Mutations in an antibody Fv designed against an SseB N-terminal domain-containing protein

The target is an SseB protein N-terminal domain-containing protein from Streptomyces: MSGGTAADGRVDHVRDEAAAMVGEFRRRLVLVPLHDGGLMSAELGGLRWIYAFTSQEALAAFARGRGVGGDWEFRTLYGARLLDEVIPSLDFWCGVALDVGSEGGELLPPVRGIVPERAAVEAAMGEPATGSAAVVPGEGAEA

The starting Fv, with its heavy chain (HC) and light chain (LC) each numbered sequentially, is: VH: QVQLVQSGAEVKKPGASVKVSCKASGYTFTISNSHWVRQAPGQGLEWMGYILIILGVTKYNEKFKGKATMTSDTSASTAYMELSSLRSDDTAVYYCARGIYRRQLRYYWGQGTTVTVSS VL: DIVMTQSPSTLSASVGDRVTITCKASQSIYNRLAWYQQKPGKAPKLLISDASNLQSGVPSRFSGSGSGTEFTLTISSLQPDDFATYFCQQYHNPDLTFGQGTKLEIK

In silico complex, binder last:
């Protein structure tokens, strides 16, 4: 009796597609706009989201939607560098809001499989007060 | 060992400028941003801003825009903060601080640089 | 900006006392809170991160608790070395903010 084979296959396929999508982002150059000298970001759902754009056209469309014309400062970097180096260097949980205002826009949340473990937030966005002190890993076990 | 070593105390006259340095060792310089925090005599801690070293991007507390300029030199593993047009109320201890992940986020602080502005 | 409000501003206590210091955030910061001890002329020393994670080398009489908007630092049996100023700090938001401090004085 192997009753899960088809379901297992579909779960693996969905996970493979998600991994491929993240892999494609990681290999792309993206534009990260600056605002007031800092990385442009917004708060949504208790998390901070850095804006990133796959083209100057997508950035320009976003800028027009906000009623802000003129020159936008930005940095250009590979998605991998944004996920693996920039985000983990921040003090706060941070995801990426990709191509906001364009039809193909996506959110890349700061979770395992997208950002390094040290920058990932627990899946339960709830407060850790419900016994969280007891379930907090012994991360202070470093020598 | 993670260490942040700041430049020595400075005595300045009003109108001058000062550049405080913060040399880092014991970790890869670009893995965290560098915060600057001031503490006026008898006062609490006040965040001035940070430089995101890997991108050379700064974010200032609005209070310190135009007063502070934060830069870094990756080849020297050193962050800098320059204060311009000094006034007597700029007298304070200035700290650099960095959040570094070693299984959990930890903050490391420089020893502080006392800047005294007097006529 | 996330406003951090500490209480009390000053606390007088004797060796052996149990003391608590509270810190309130103006919005949820989840567990993204640190506690510091600062002695005159010295940089702040990190005691606790992520609200409750005791740093290596910090005596076990120090403990932290709370999440969301309310946090406490507890010293279970006060020792002479513990008389200092204590600060909370949030790091949920890019703009770091600190409590105004609690000066713990010998009675």
């Amino acid at each position: 009796m192997s009753g899960g084979t088809a379901a297992d296959g579909r779960v693996d396929h969905v996970r493979d597609e998600a991994a491929a999508m993240v892999g494609e982002f990681r290999r792309r150059l993206v534009l990260v706009p600056l605002h007031d000298g800092g990385l442009m970001s917004a708060e949504l759902g208790g998390l901070r989201w850095i804006y990133a754009f796959t083209s100057q056209e997508a950035l320009a469309a976003f800028a027009r939607g906000r009623g802000v014309g003129g020159d936008w400062e930005f940095r250009t970097l590979y998605g991998a560098r944004l996920l693996d180096e920039v985000i983990p260097s921040l003090d706060f949980w941070c995801g990426v809001a990709l191509d906001v205002g364009s039809e193909g826009g996506e959110l890349l949340p700061p979770v395992r499989g997208i950002v390094p473990e040290r920058a990932a937030v627990e899946a339960a966005m709830g407060e850790p007060a419900t016994g969280s002190a007891a379930v907090v890993p012994g991360e202070g076990a470093e020598a | 060992q993670v260490q942040l070593v700041q430049s020595g105390a400075e005595v300045k006259k009003p109108g001058a400028s000062v550049k405080v340095s913060c040399k880092a060792s014991g970790y890869t310089f670009t893995i965290s941003n560098s915060h600057w925090v001031r503490q006026a005599p008898g006062q609490g801690l006040e965040w001035m801003g940070y430089i995101l070293i890997i991108l050379g991007v700064t974010k200032y507390n609005e209070k310190f825009k135009g007063k502070a300029t934060m830069t870094s030199d990756t080849s020297a593993s050193t962050a800098y903060m320059e204060l311009s047009s000094l006034r007597s109320d700029d007298t304070a201890v200035y700290y650099c601080a960095r959040g570094i992940y070693r299984r959990q986020l930890r903050y490391y602080w420089g020893q502080g640089t006392t800047v005294t502005v007097s006529s | 900006d996330i406003v951090m409000t500490q209480s009390p501003s000053t606390l007088s206590a004797s060796v052996g006392d149990r003391v608590t210091i509270t810190c309130k955030a103006s919005q949820s910061i989840y567990n993204r809170l640190a506690w510091y001890q600062q002695k005159p002329g010295k940089a702040p020393k990190l005691l606790i991160s992520d609200a409750s994670n005791l740093q290596s080398g910090v005596p076990s009489r120090f403990s932290g608790s709370g999440s969301g908007t309310e946090f406490t630092l507890t010293i279970s049996s006060l020792q002479p070395d513990d008389f200092a100023t204590y600060f909370c700090q949030q790091y949920h938001n890019p703009d770091l903010t600190f409590g105004q401090g609690t000066k713990l004085e010998i009675k």

All structures and binding outcomes described here are computed predictions, not measurements.

The first variant, HC Tyr101Trp + LC Arg32Leu, is predicted to be strongly affinity-reducing. In the starting design, HC Tyr101 in CDR-H3 rests against target Arg118, while LC Arg32 in CDR-L1 hydrogen-bonds to the backbone of target Asp91 and lies against Trp93. The variant cannot be placed reliably on the target, so its contacts are unknown and neither mutation can be singled out. The starting design remains the running best.

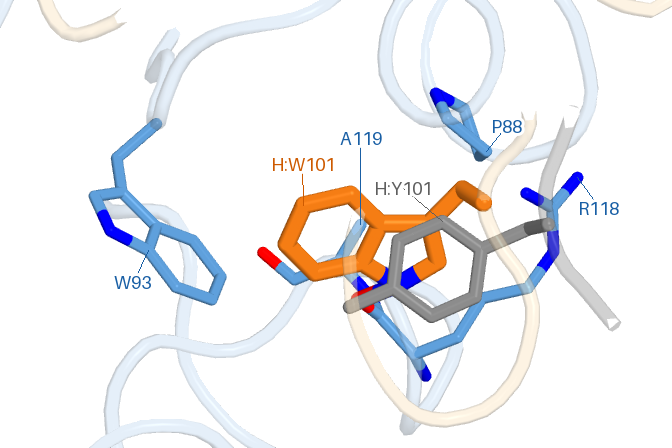
HC Tyr101Trp is shown with the old side chain in gray, the new one in orange, and target Pro88, Trp93, Arg118 and Ala119 in blue. These views use one predicted model apiece and draw its polar contacts as dashes; the text goes by what most predictions agree on, which may be fewer bonds.

Versus the running best, HC Leu105His + LC Gln27Ile is predicted to bind worse. The histidine in CDR-H3 presses against target Asp91, which leucine only grazed, while LC position 27 stays marginal to target Glu43. The binder shifts and HC Tyr107 loses its hydrogen bond to Asp91, suggesting that the new contact displaces a more useful one.

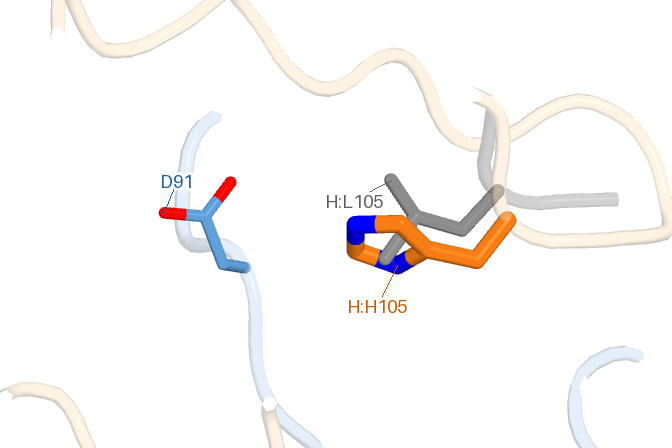
HC Leu105His is shown beside target Asp91, with the old binder superimposed on the new pose.

With HC Gln104Arg in place, the binder is expected to underperform the running best. The mutation adds positive charge to an already arginine-rich CDR-H3, but neither side chain touches the target consistently, so the contacts do not explain the decline.

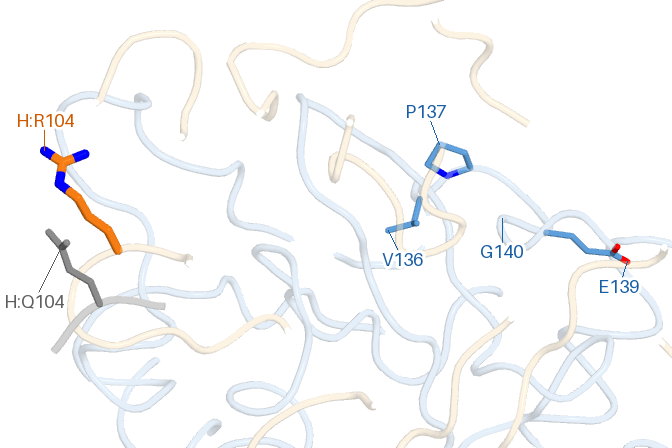
HC Gln104Arg is shown with target Val136, Pro137, Glu139 and Gly140.

HC Gly56Leu is computed to be strongly affinity-reducing. The CDR-H2 glycine only skims target Arg75, whereas leucine forms a backbone hydrogen bond to it. However, the binder moves and LC Arg32 loses its bond to the backbone of target Asp91. Glycine permits backbone angles that other residues resist, so the loop may need it to hold its shape.

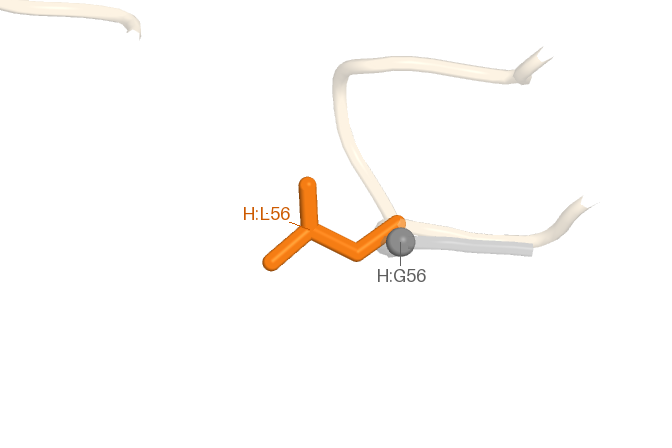
HC Gly56Leu is shown with no target residue near enough to be drawn.

Versus the running best, HC Tyr101Lys is predicted to bind better. Where tyrosine leaned on target Arg118, lysine hydrogen-bonds to the backbone of target Ile87, Leu90 and Phe92 and runs alongside Pro88 and Trp93. The likely advantage is a slender, flexible chain that delivers a charged amine to a cluster of backbone carbonyls, which neither tyrosine nor tryptophan can do.

The binder also repositions, bringing HC Lys59 against target Asp36 and Gly37, with a salt bridge to Asp36. HC Val57 gives up its contact with target Gly38, and LC Tyr30 and LC Arg32 give up theirs with target Trp93. HC Tyr101Lys is carried forward.

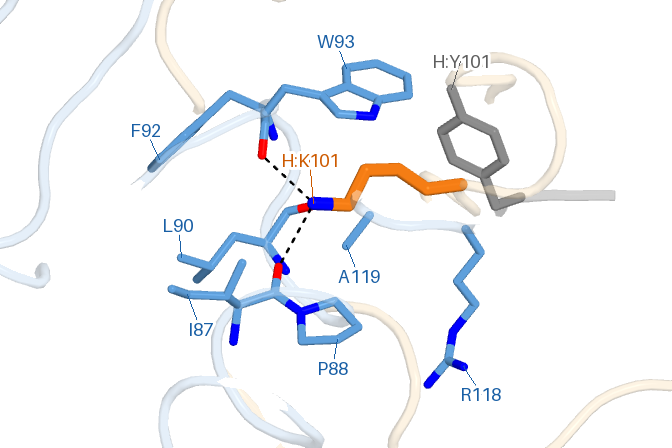
HC Tyr101Lys is shown among target Ile87, Pro88, Leu90, Phe92, Trp93 and Arg118.

With HC Ile31Thr + LC Tyr30Arg in place, the binder roughly matches the running best in predicted affinity. Either residue at HC position 31, in CDR-H1, only brushes target Pro88, Ser89 and Arg118. LC Tyr30 hydrogen-bonded to target Glu43 and lay against Gly46, whereas arginine bonds to the Gly46 backbone. LC Arg32 also regains contact with target Trp93. The exchanges appear to balance, and neither mutation is kept.

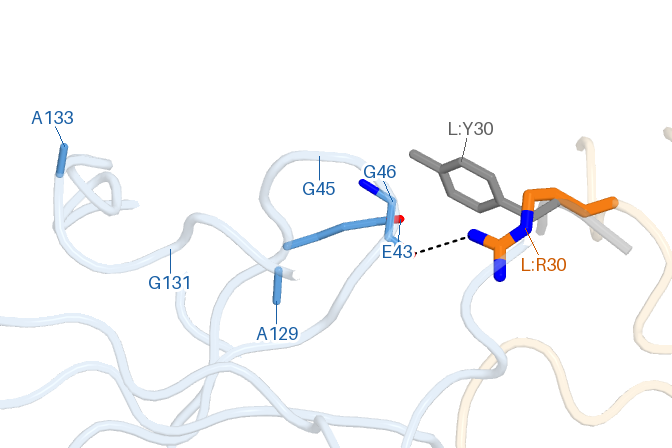
LC Tyr30Arg is shown near target Glu43, Gly45 and Gly46.

The variant HC Gly99Arg + LC Asn53Tyr is predicted to reduce affinity sharply. At the base of CDR-H3, arginine contacts target Asp91 and bonds to its backbone, where glycine made little contact. LC position 53 stays off the target. HC Tyr107 loses its hold on Asp91, and HC Lys59 no longer nestles against target Asp36, which now lies near the like-charged HC Glu62. A bulky residue at HC position 99 plausibly crowds the arrangement around Asp91.

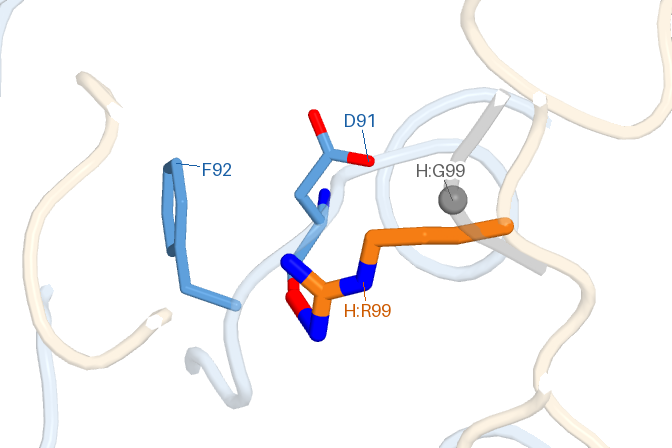
HC Gly99Arg is shown with target Asp91 and Phe92.

Versus the running best, HC Asn33His + HC Leu105Asn is modeled as binding far worse. In CDR-H1, histidine replaces light contacts with close ones to target Leu90 and Asp91, including hydrogen bonds to the Asp91 side chain and backbone. HC Asn105, however, surrenders leucine's snug fit against target Asp91 and Trp93, the pose changes, and HC Lys59 loses its salt bridge. The added hydrogen bonds apparently do not offset these changes.

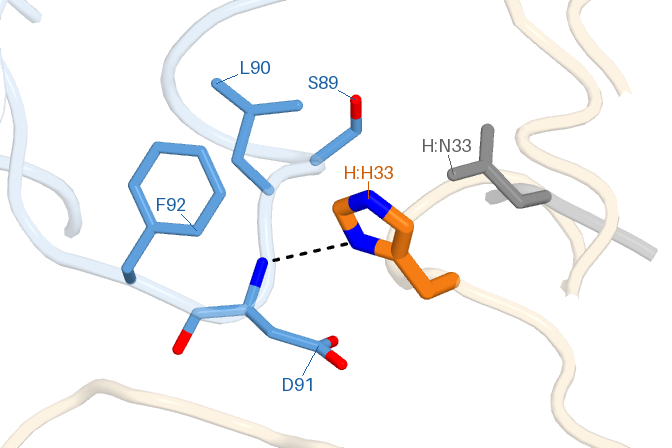
HC Asn33His is shown with target Ser89, Leu90, Asp91 and Phe92.

With HC Arg103Lys + LC Ser56Arg in place, the binder is expected to perform about as well as the running best. HC position 103 loses only a glancing contact with target Trp93, and LC position 56 in CDR-L2 has no stable contact before or after. Both seem peripheral, and the mutations are not retained.

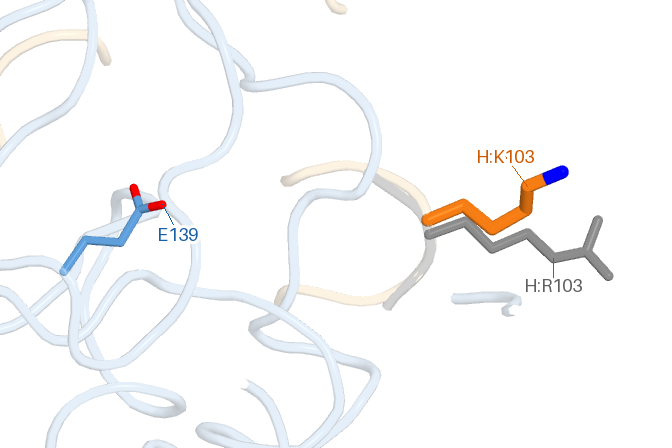
HC Arg103Lys is shown with target Glu139.

HC Leu52Ile + HC Gln104Thr is computed to be affinity-neutral. In CDR-H2, leucine sits against target Leu39 and Leu90, whereas isoleucine keeps only Leu39. HC position 104 grazes target Trp93 with either residue. The hydrophobic patch appears to tolerate this small change of shape, and the running best is unchanged.

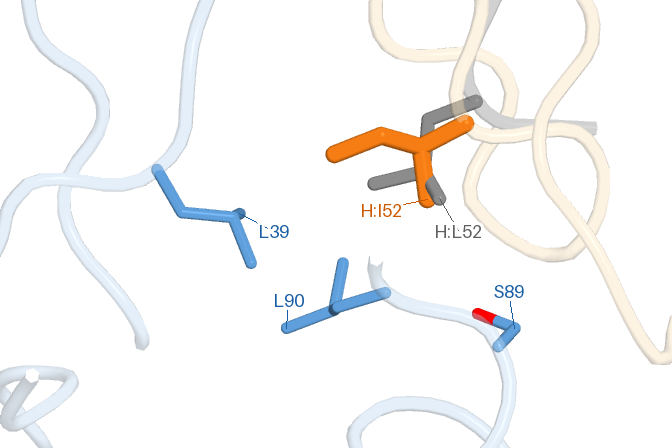
HC Leu52Ile is shown with target Leu39, Ser89 and Leu90.

Versus the running best, HC Thr30Tyr + HC Tyr107Asn is predicted to bind far worse. HC Thr30 had only a faint contact with target Ser89, but HC Tyr107 both lay against target Asp91 and hydrogen-bonded to it. No dependable complex emerges for the variant. Asparagine may be too short to replace that tyrosine, although the new bulk at HC position 30 could also contribute.

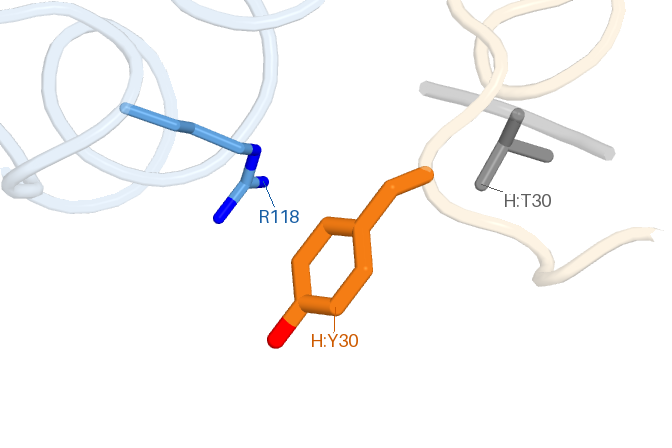
HC Thr30Tyr is shown near target Arg118, with the variant superimposed on the earlier design's pose.

With LC Asp50Asn in place, the binder approximately matches the running best in modeled binding. This CDR-L2 position has no persistent target contact in either form. Elsewhere, HC Lys59 loses its salt bridge to target Asp36 and HC Glu62 approaches that same acidic residue, which suggests that the bridge is not decisive by itself. The mutation is not kept.

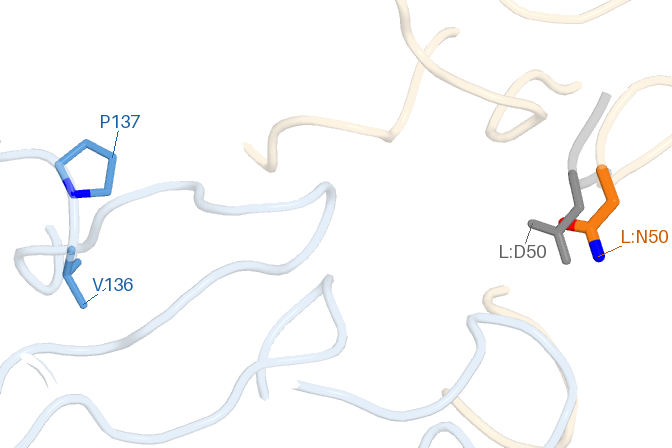
LC Asp50Asn is shown with target Val136 and Pro137.

The variant HC Leu105Tyr + LC His92Asn is predicted to be affinity-reducing. Tyrosine adds hydrogen bonds to the side chain and backbone of target Asp91 but lacks leucine's contact with Trp93. In CDR-L3, asparagine loses histidine's hydrogen bond to target Glu43 and its backbone bond to Arg48. HC Lys59 also trades its salt bridge and its contact with target Gly37 for a contact with Ala143. Either mutation could account for the decline.

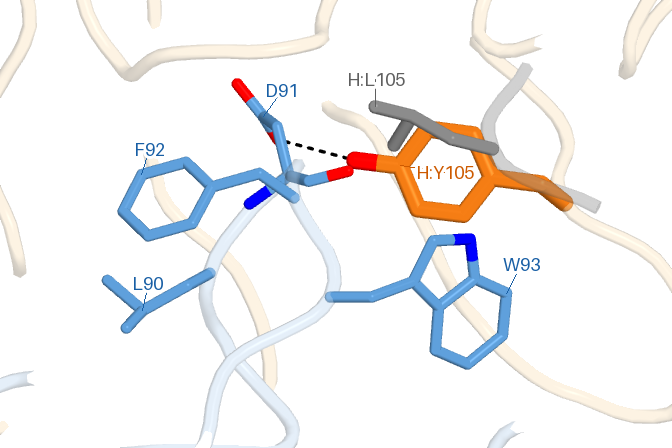
HC Leu105Tyr is shown with target Leu90, Asp91, Phe92 and Trp93.

Versus the running best, HC Val57Asn + HC Tyr107Arg is expected to bind far worse. It replaces a nonpolar residue lying against target Gly37 and the tyrosine that engages target Asp91, and its position on the target is too uncertain to assign contacts. Arginine might seem a natural partner for aspartate, yet the result resembles that with asparagine at HC position 107. This points to a need for tyrosine, though neither replacement is tested alone.

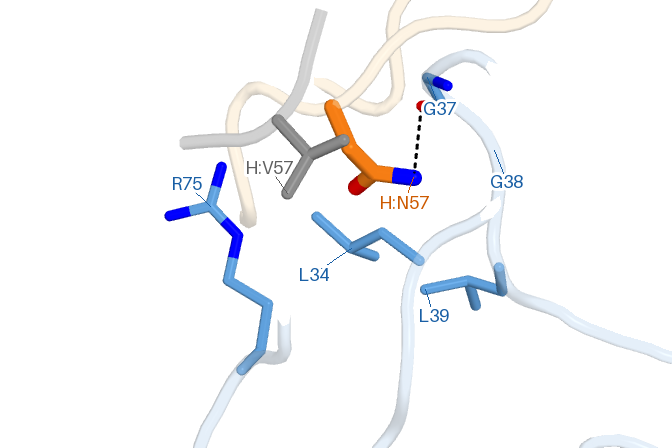
HC Val57Asn is shown with target Leu34, Gly37, Gly38, Leu39 and Arg75.

With HC Leu55Trp + LC Asp50Ser in place, the binder is predicted to underperform the running best. The CDR-H2 leucine touched target Val86, and tryptophan extends this to Val32, Leu34, Leu39, Arg75 and Leu77. LC position 50 remains out of contact. The binder shifts, however, separating HC Leu52 from target Leu90 and breaking both the HC Ile54 backbone bond to target Arg81 and the HC Lys59 salt bridge. The large ring seems to fit only at its neighbors' expense.

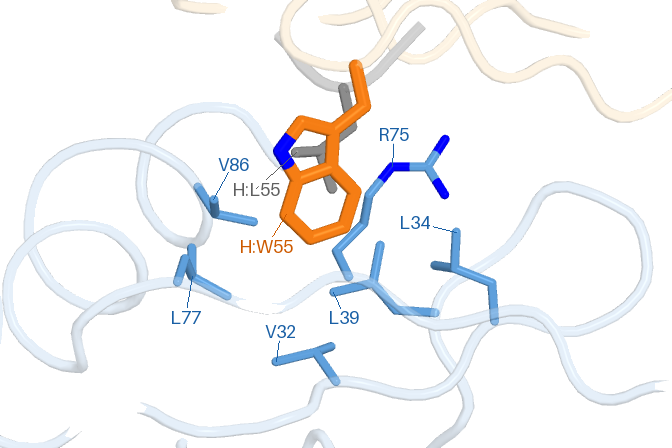
HC Leu55Trp is shown with target Val32, Leu34, Leu39, Arg75, Leu77 and Val86, with the old binder superimposed on the new pose.

HC Ile31Arg + HC Ile54Val is computed to be affinity-enhancing. Arginine lies against target Arg118, which isoleucine scarcely reached. This brings like charges together, but arginines can stack through their flat guanidinium groups, which may offset the repulsion. In CDR-H2, the smaller valine preserves the backbone bond to target Arg81 and the contacts with helical Glu85 and Val86. The gain cannot be assigned to either mutation, and both are carried forward.

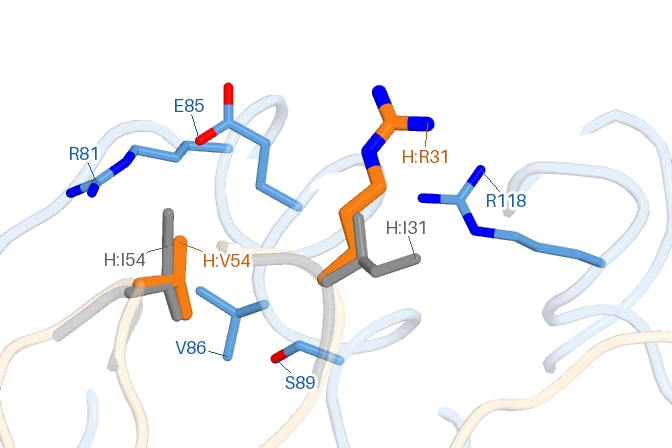
HC Ile31Arg + HC Ile54Val is shown with target Arg81, Glu85, Val86, Ser89 and Arg118.

Versus the running best, HC Val57Ile + HC Thr58Ala is predicted to bind better. Valine rested on target Gly37, whereas the longer isoleucine reaches target Leu34 and Arg75. HC position 58 only skims Gly37 before and after. Fuller nonpolar contact is a plausible cause, although the alanine's contribution is not separated. Both mutations are kept.

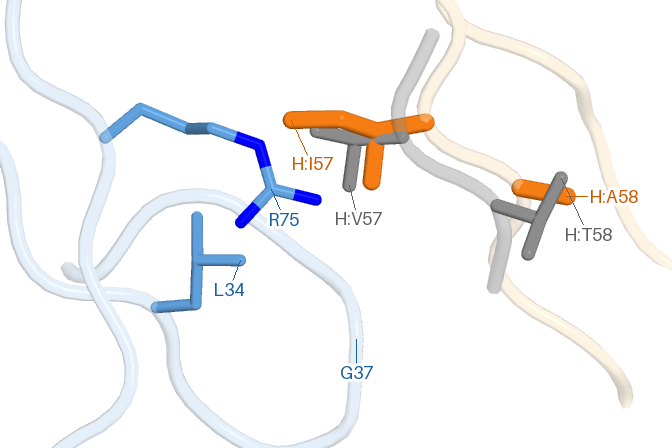
HC Val57Ile + HC Thr58Ala is shown with target Leu34, Gly37 and Arg75.

The overall best design carries HC Ile31Arg + HC Ile54Val + HC Val57Ile + HC Thr58Ala + HC Tyr101Lys, with the LC unchanged. Its interface is modeled with confidence, and it is predicted to bind far better than the starting design. Its sequence is: VH: QVQLVQSGAEVKKPGASVKVSCKASGYTFTRSNSHWVRQAPGQGLEWMGYILIVLGIAKYNEKFKGKATMTSDTSASTAYMELSSLRSDDTAVYYCARGIKRRQLRYYWGQGTTVTVSS VL: DIVMTQSPSTLSASVGDRVTITCKASQSIYNRLAWYQQKPGKAPKLLISDASNLQSGVPSRFSGSGSGTEFTLTISSLQPDDFATYFCQQYHNPDLTFGQGTKLEIK

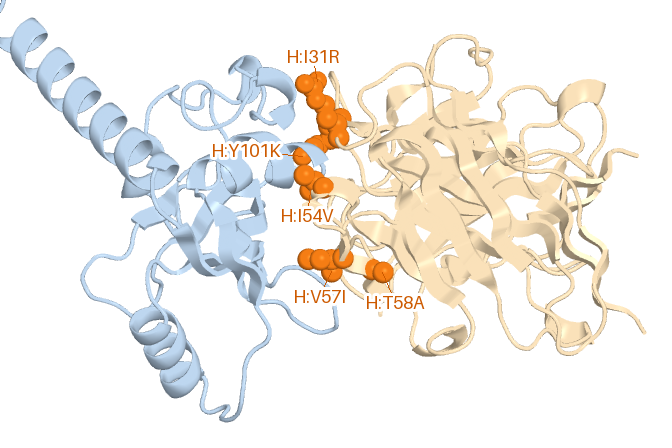
The whole final complex is shown with the target in pale blue, the binder in pale orange and the side chains that differ from the start as orange spheres.

The predictions favor a binder centered on the target segment from Ile87 to Trp93. Lysine at HC position 101, bonding to that segment's backbone, is the only improvement isolated by a single mutation. Target Asp91 takes hydrogen bonds from HC Asn33, His35 and Tyr107, while the nonpolar HC Leu105 covers Asp91 and Trp93. In CDR-H2, the predictions favor moderately sized aliphatic residues at HC positions 52, 54, 55 and 57, facing target Leu34, Leu39, Val86 and Leu90, with glycine kept at position 56. Around these contacts, the best design places HC Arg31 against target Arg118, HC Lys59 and Lys65 by target Asp36, LC Tyr30 and His92 as hydrogen-bond partners for target Glu43, and LC Pro94 against target Phe92.

The predictions argue against bulky replacements at HC positions 55, 56 and 99, arginine at HC position 104, and replacing HC Leu105 or Tyr107, although most of this evidence comes from paired mutations. They also disfavor adding contacts at the cost of existing ones: the variants that put new side chains against target Asp91 all lose other interactions and are all predicted to bind worse.